Biochemist: This site on the HPt domain-containing protein mixes exposed isoleucines with acidic side chains. How does a binder cover the greasy patch while accommodating the charges around it?

The target is: MDEISKAEVLSNVLDAIALNELKDTICNNIVEEFIQIIDTYLEDTPQRLRSLSNAIIHGNAKTLQLEAHSLKSSSAIVGAKKLSLLCKQLEKLGRDGNINDAVLLVSQAMAEYVQVEAALQWECKVQHS

The starting 66-residue minibinder is: MTPEQFERVKRYYREHPERERFRKLVELVGLEDLEDYRFYVKVQRKLVKRRFGADATEEDILRLLL

Co-folded model of the target and the binder:
Amino acid sequence: MDEISKAEVLSNVLDAIALNELKDTICNNIVEEFIQIIDTYLEDTPQRLRSLSNAIIHGNAKTLQLEAHSLKSSSAIVGAKKLSLLCKQLEKLGRDGNINDAVLLVSQAMAEYVQVEAALQWECKVQHS
Amino acid sequence: MTPEQFERVKRYYREHPERERFRKLVELVGLEDLEDYRFYVKVQRKLVKRRFGADATEEDILRLLL
């Protein structure tokens, strides 16, 4: 897959409207602030995904709900709408005590994060050049 | 933060419109409660540390944003 095709696939992962609002309005076009937001998200999210998985393994619906809520919010900020929607569903399942139905959704969230991570790394690379 | 550090940071936040940033964050996230701000507050704490060498608390950041 060439660089143009990769960019086209990655553009479907992030909500362009949300990303532009982050860059232009929230960060006021200050690259350092944008990079810090992305770096913090990329640092935190793997730990939250592990916590979601551990919550399922241990049957801890409350932790599932709380970690999913947090990841939903941070994902929305960085424009990762599909991941945010998956986390909204996981939050509801945690609130309902439905651990069994959460297994597939956590797997989907992990797969979506691989794409989100690549897209955000690309955005940071573009800002540095 | 010390009072002197807080005033330097406050001056910076006034130069970058605090109310506009907060309003835009609410629009992006669709905030339901205080937990929705924690990620953004964490980022601001890191920026304050990096830019000013100051260890801002979550409360310090909320005072600057609200």

Structural biologist: It lays its second and third helices across the site. All structures and outcomes here are predictions, not experimental measurements. Mutations are in the binder, and each variant is compared with its parent, the best design so far.

Biochemist: True or false: Y12H+E35R+F39G binds less tightly than the parent.

Structural biologist: True, it is predicted to bind far less tightly, with no reliable placement. Glycine removes the helix 3 ring that lies against target I37, T40, Y41, S74 and I77. That looks costly, but the changes near target H69 (E35R) and I30 (Y12H) could contribute.

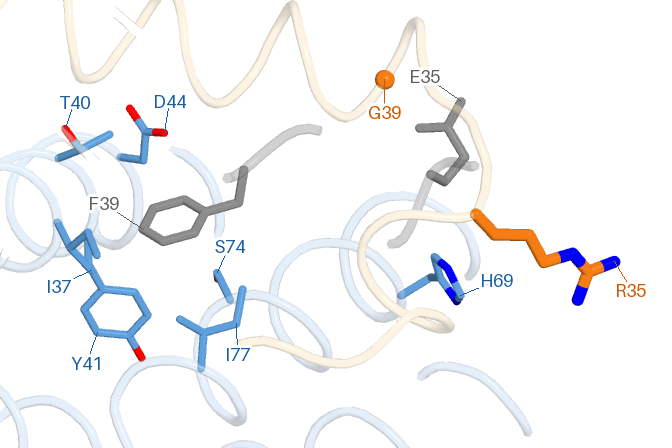
F39G and E35R overlaid on the parent's pose near target I37, Y41 and H69, with old side chains gray, new ones orange and target residues blue. Throughout, dashed lines are the polar contacts of just the one model drawn; some don't hold up in repeat predictions, and the text doesn't count them.

Biochemist: Does F39I strengthen the binder's hold?

Structural biologist: No, predicted binding gets much weaker, and the pose becomes uncertain. Isoleucine is still hydrophobic, so greasiness alone seems insufficient. Its shorter, branched shape probably cannot cover the surface that the flat ring does.

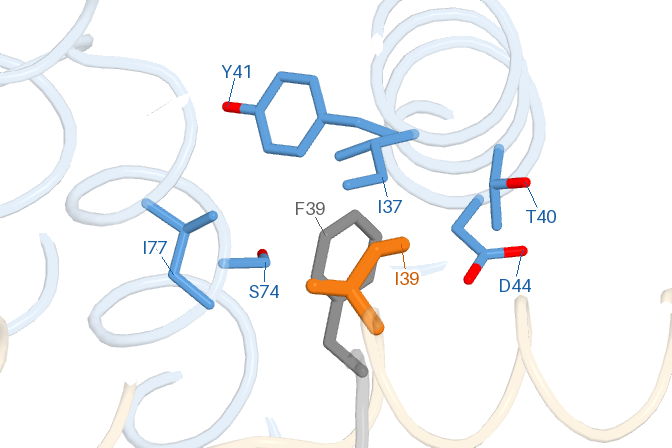
F39I beside target I37, Y41 and I77.

Biochemist: Is the R51Q variant a stronger binder?

Structural biologist: No, it's predicted to be weaker. R51 in helix 3 forms salt bridges with target E32 and E33. The variant has no dependable pose, but neutral glutamine would forfeit that charge pairing.

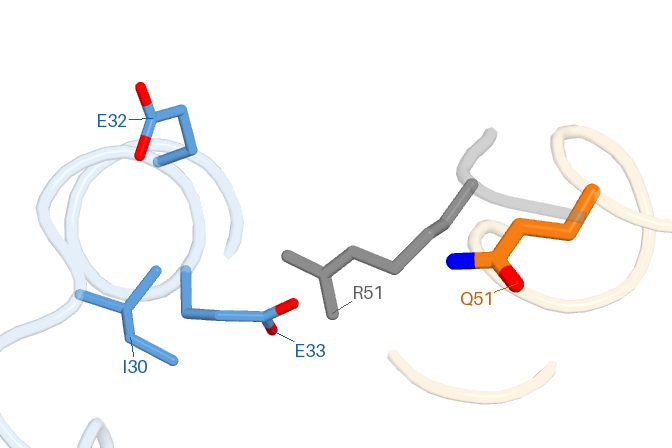
R51Q beside target E32 and E33.

Biochemist: Does E32H+V43Y+R51K disrupt association?

Structural biologist: Yes, modelled association is disrupted, leaving the new contacts unclear. Tyrosine may crowd target Q36, I37 and T40, where V43 fits, and lysine may bridge the target glutamates less well than arginine. The binder's own E32, in a loop, has no lasting contact. No single mutation can be blamed.

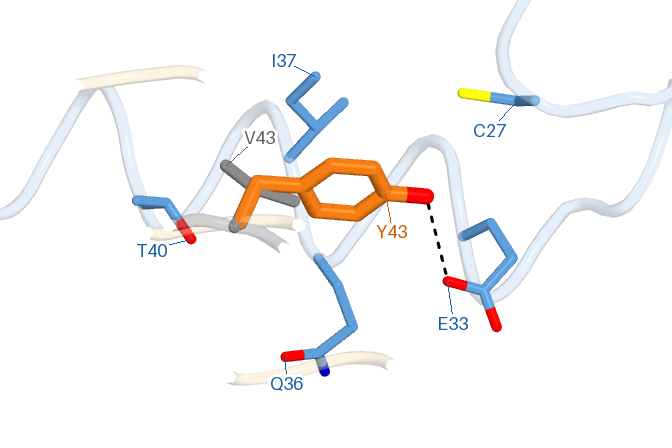
V43Y beside target Q36, I37 and T40.

Biochemist: Is Y12V+R21N+L47Y likely to strengthen binding?

Structural biologist: No, it is expected to weaken it greatly, and no clear pose emerges. Asparagine cannot keep the salt bridge from R21, in helix 2, to target E33. Tyrosine adds bulk where L47 meets target E32, E33 and Q36, while Y12 only grazes the target. Their effects cannot be separated.

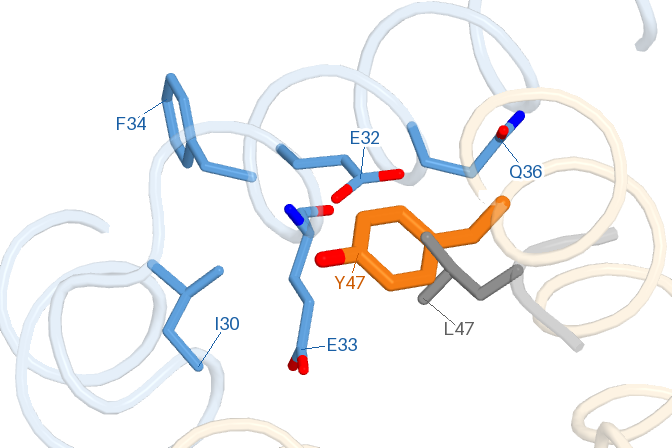
L47Y overlaid on the parent's pose near target E32, E33 and Q36.

Biochemist: True or false: F39E binds less tightly than the parent.

Structural biologist: True, far less tightly in the prediction, with no settled arrangement. Replacing the ring would put a carboxylate against target I37 and I77, probably stripping away its water without supplying a partner charge.

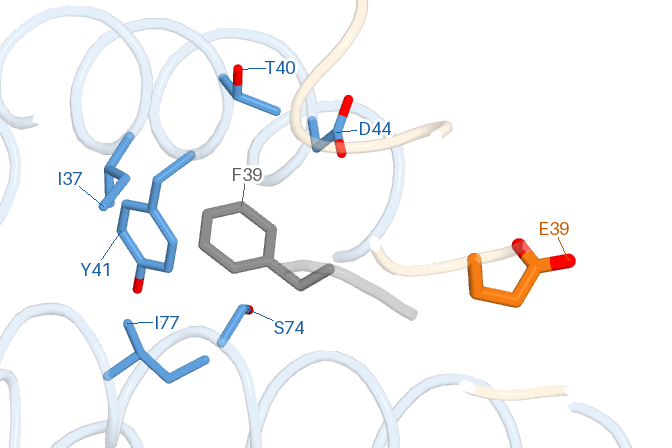
F39E overlaid on the parent's pose near target I37, D44 and I77.

Biochemist: Does E35L+F39S+K42N strengthen the hold?

Structural biologist: No, computed binding gets much weaker, and the binder cannot be placed reliably. Helix 3 gives up the acid beside target H69, the aromatic ring, and the lysine paired with target D44. Any of these losses could matter.

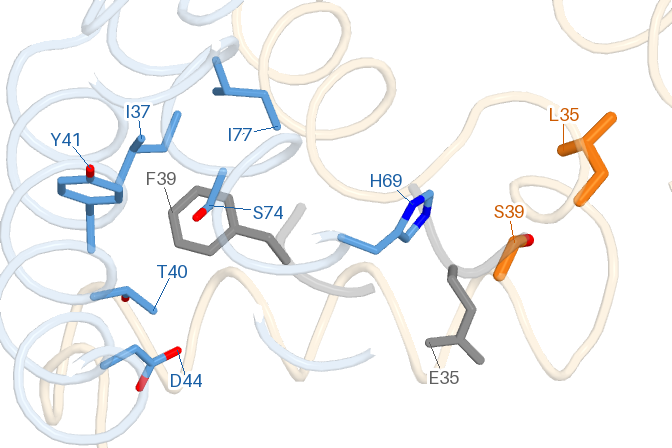
F39S and E35L overlaid on the parent's pose near target Y41, H69 and I77.

Biochemist: Is V43S a stronger binder?

Structural biologist: No, it's modelled as weaker, with uncertain geometry. Valine nestles against target Q36, I37 and T40, one turn from binder F39. Small, polar serine presumably covers that patch poorly.

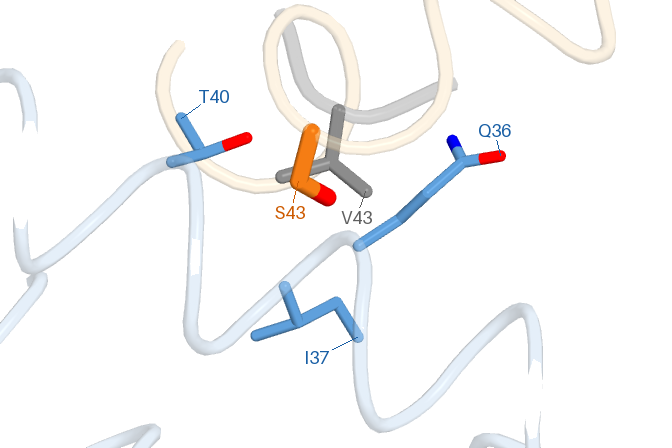
V43S beside target Q36, I37 and T40.

Biochemist: Does E35Y disrupt association?

Structural biologist: Yes, predicted association is severely disrupted. E35 rests against target H69, a modest contact for such a large effect. Lost charge or added bulk might be responsible, but there is no trustworthy pose to distinguish them.

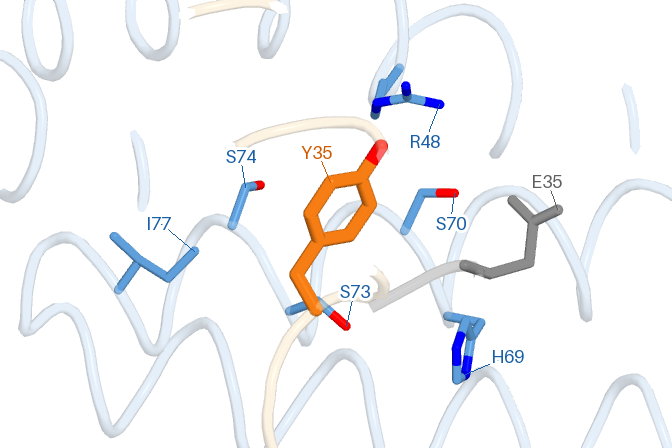
E35Y overlaid on the parent's pose near target H69, S70 and S73.

Biochemist: Is L28E+K42R+L47I likely to strengthen binding?

Structural biologist: No, a large loss is predicted, with the new contacts unresolved. L28 in helix 2 touches target E21 and I26, where an acid could be repelled or poorly hydrated. The other mutations reshape side chains facing target D44 and E33, so the cause remains ambiguous.

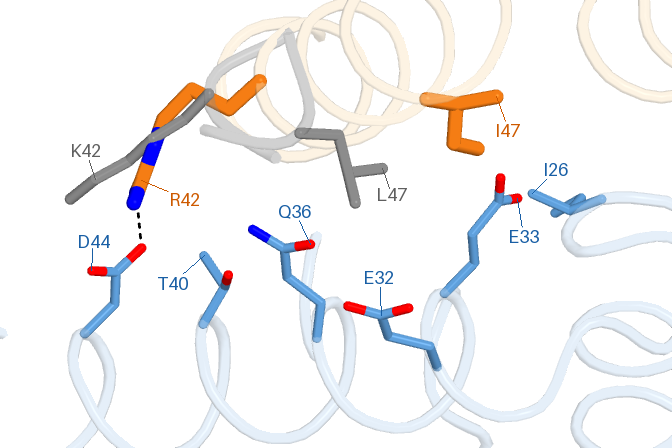
K42R and L47I near target E33, Q36, T40 and D44.

Biochemist: True or false: K24W binds less tightly than the parent.

Structural biologist: True, according to the prediction. K24 in helix 2 leans on target T25. A rigid indole may suit this edge less well than a flexible positive side chain, though the variant's placement is uncertain.

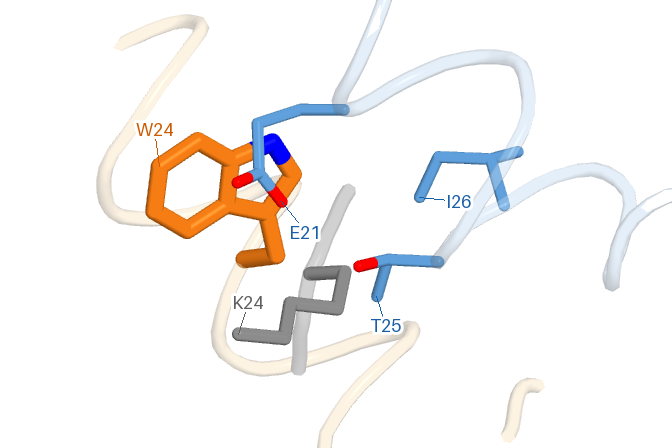
K24W beside target E21, T25 and I26.

Biochemist: Does K24A+D33N+D36E strengthen the hold?

Structural biologist: No, modelled binding gets much weaker, without a convincing pose. D36 in helix 3 hydrogen-bonds to target H69 and S73, and an extra methylene could misalign those bonds. However, K24 is also shortened, and loop residue D33, which brushes target H69, loses its charge.

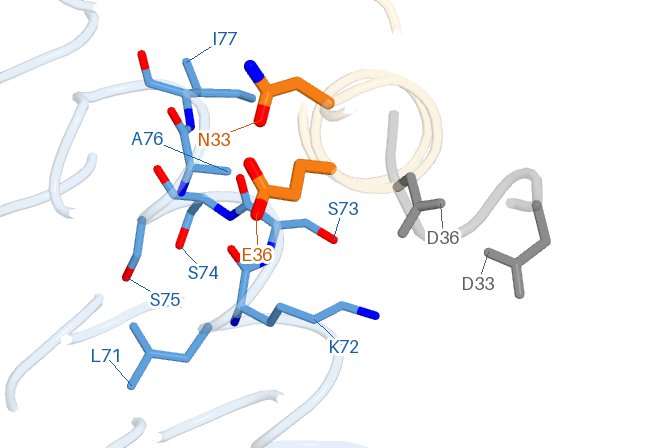
D36E and D33N overlaid on the parent's pose near target K72, S73 and A76.

Biochemist: Is R21H a stronger binder?

Structural biologist: No, it's computed to be weaker, and its position is poorly defined. Histidine is shorter than arginine and mostly neutral, so it probably cannot sustain the salt bridge to target E33.

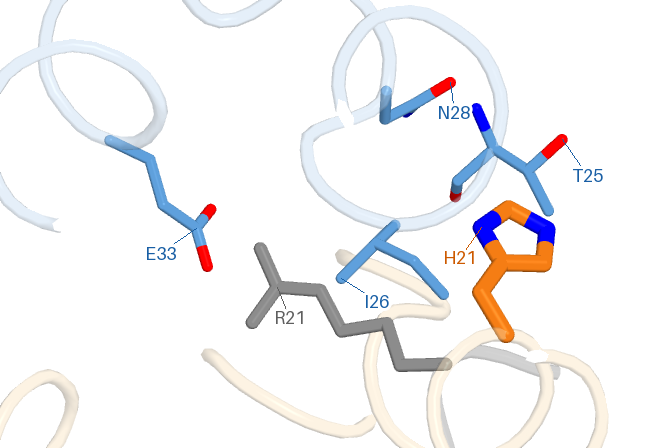
R21H beside target I26, N28 and E33.

Biochemist: Does V26Q disrupt association?

Structural biologist: No, association is predicted to improve, and this becomes the parent. Neither residue at this helix 2 position touches the target consistently, so the contacts don't explain the gain. Glutamine favors helices more than valine does, which might help.

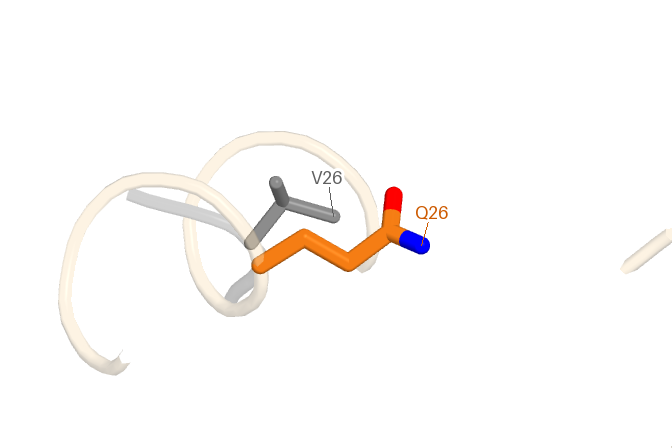
V26Q, with no target residue near enough to draw.

Biochemist: Is K46R likely to strengthen binding?

Structural biologist: No, it is expected to weaken it sharply. K46 in helix 3 lies against target Q36 and pairs with target E43. Arginine keeps the charge, and without a credible pose the loss is unexplained.

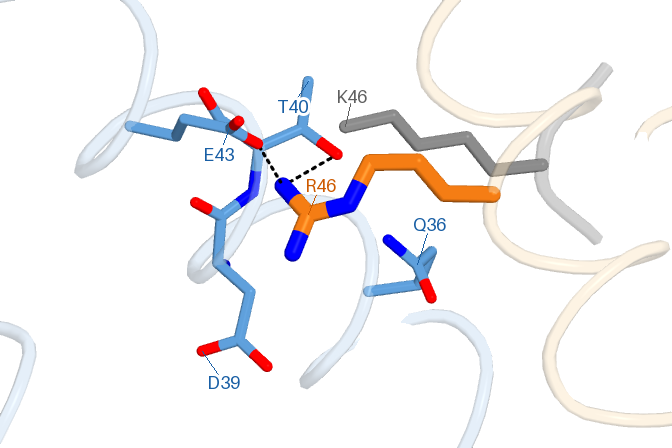
K46R beside target Q36, D39, T40 and E43.

Biochemist: True or false: R8A+E18V+K46R binds less tightly than the parent.

Structural biologist: False; it is predicted to bind far more tightly, and becomes the parent. R46 keeps the contacts with target Q36 and E43 and adds a hydrogen bond to target T40. E18V removes a helix 2 acid near target E33, plausibly easing repulsion. Position 8, in helix 1, has no persistent contact before or after. Since K46R alone does badly, the gain seems to need one or both companions.

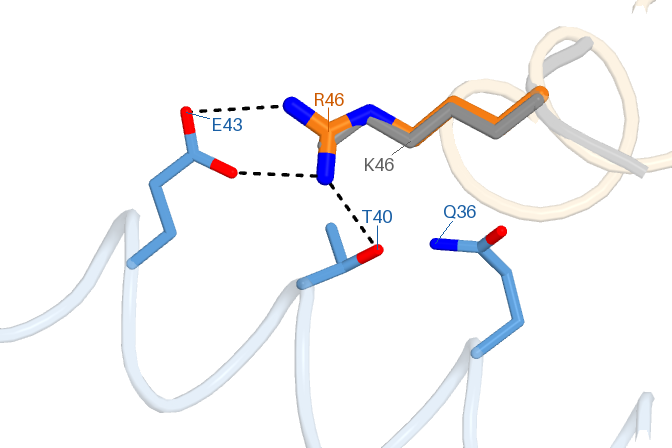
K46R beside target Q36, T40 and E43.

Biochemist: Does L25I strengthen the hold?

Structural biologist: No, predicted binding gets weaker. From helix 2, leucine reaches target I26 and I77, whereas isoleucine reaches only I26. Binder R50 and R51 also lose salt bridges to target E32 and E33, respectively. New contacts, including a hydrogen bond from binder Y12 to target E33, apparently don't compensate.

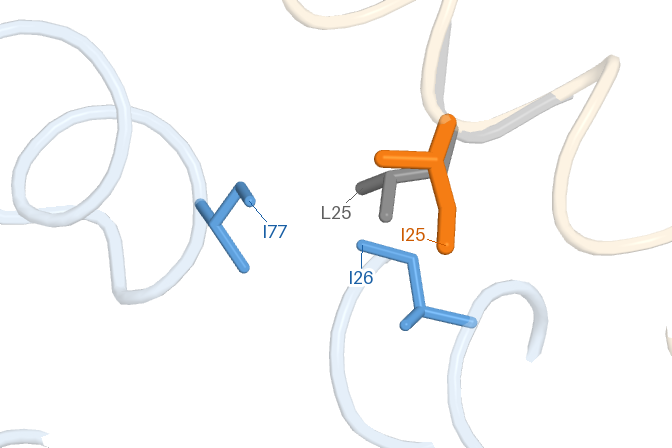
L25I beside target I26 and I77.

Biochemist: Is Y12H a stronger binder?

Structural biologist: No, it's modelled as weaker. Y12 in helix 1 skims target I30 and E33, while histidine keeps no regular contact. Binder R51 also stops packing against target E33, so tyrosine may support the interface indirectly.

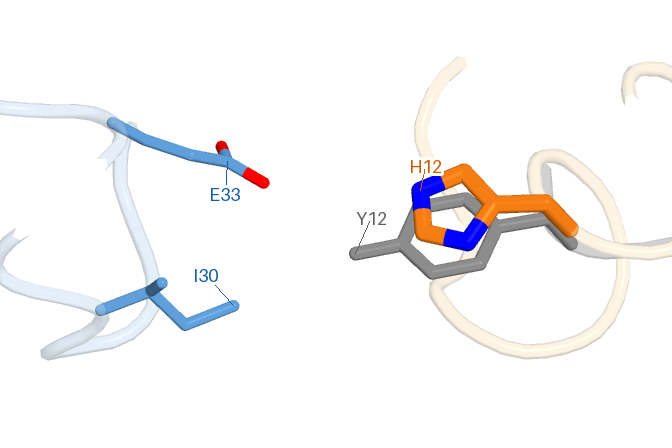
Y12H near target I30 and E33.

Biochemist: Which design comes out best?

Structural biologist: The one carrying R8A+E18V+V26Q+K46R, predicted to bind far better than the start, with a confidently modelled interface.

Its sequence is: MTPEQFEAVKRYYREHPVRERFRKLQELVGLEDLEDYRFYVKVQRRLVKRRFGADATEEDILRLLL

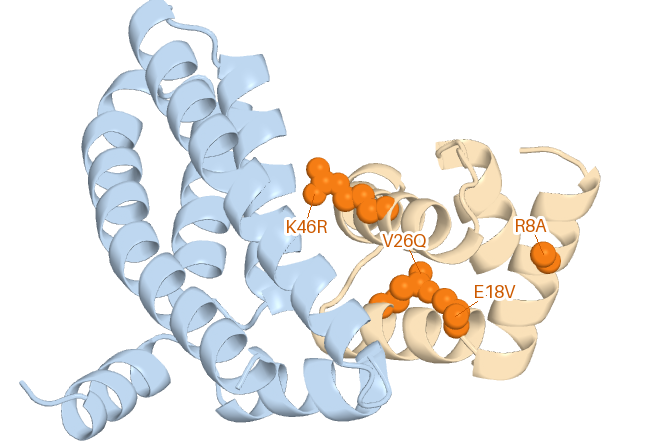
The final complex, with the target pale blue, the binder pale orange and side chains that differ from the start as orange spheres.

Biochemist: So what does this target want from a binder?

Structural biologist: The predictions favor a closely fitted hydrophobic center: phenylalanine at binder position 39 against target I37, Y41 and I77, compact valine at 43, and leucine at 25 spanning target I26 and I77.

Around that center, they favor positive side chains facing the target's acids: binder R21 with E33, K42 with D44, R50 with E32, and R51 with both E32 and E33. Position 46 pairs with target E43, though arginine there is favored only alongside R8A+E18V. Near target H69 and S73, they favor keeping binder E35 and, less certainly, the short, hydrogen-bonding D36. Outside the main contacts, they prefer Y12 and Q26.

They argue against small, branched or acidic replacements at 39, serine at 43, bulky aromatics at 24 or 35, losing the charge at 21 or 51, and possibly leaving an acid near target E33.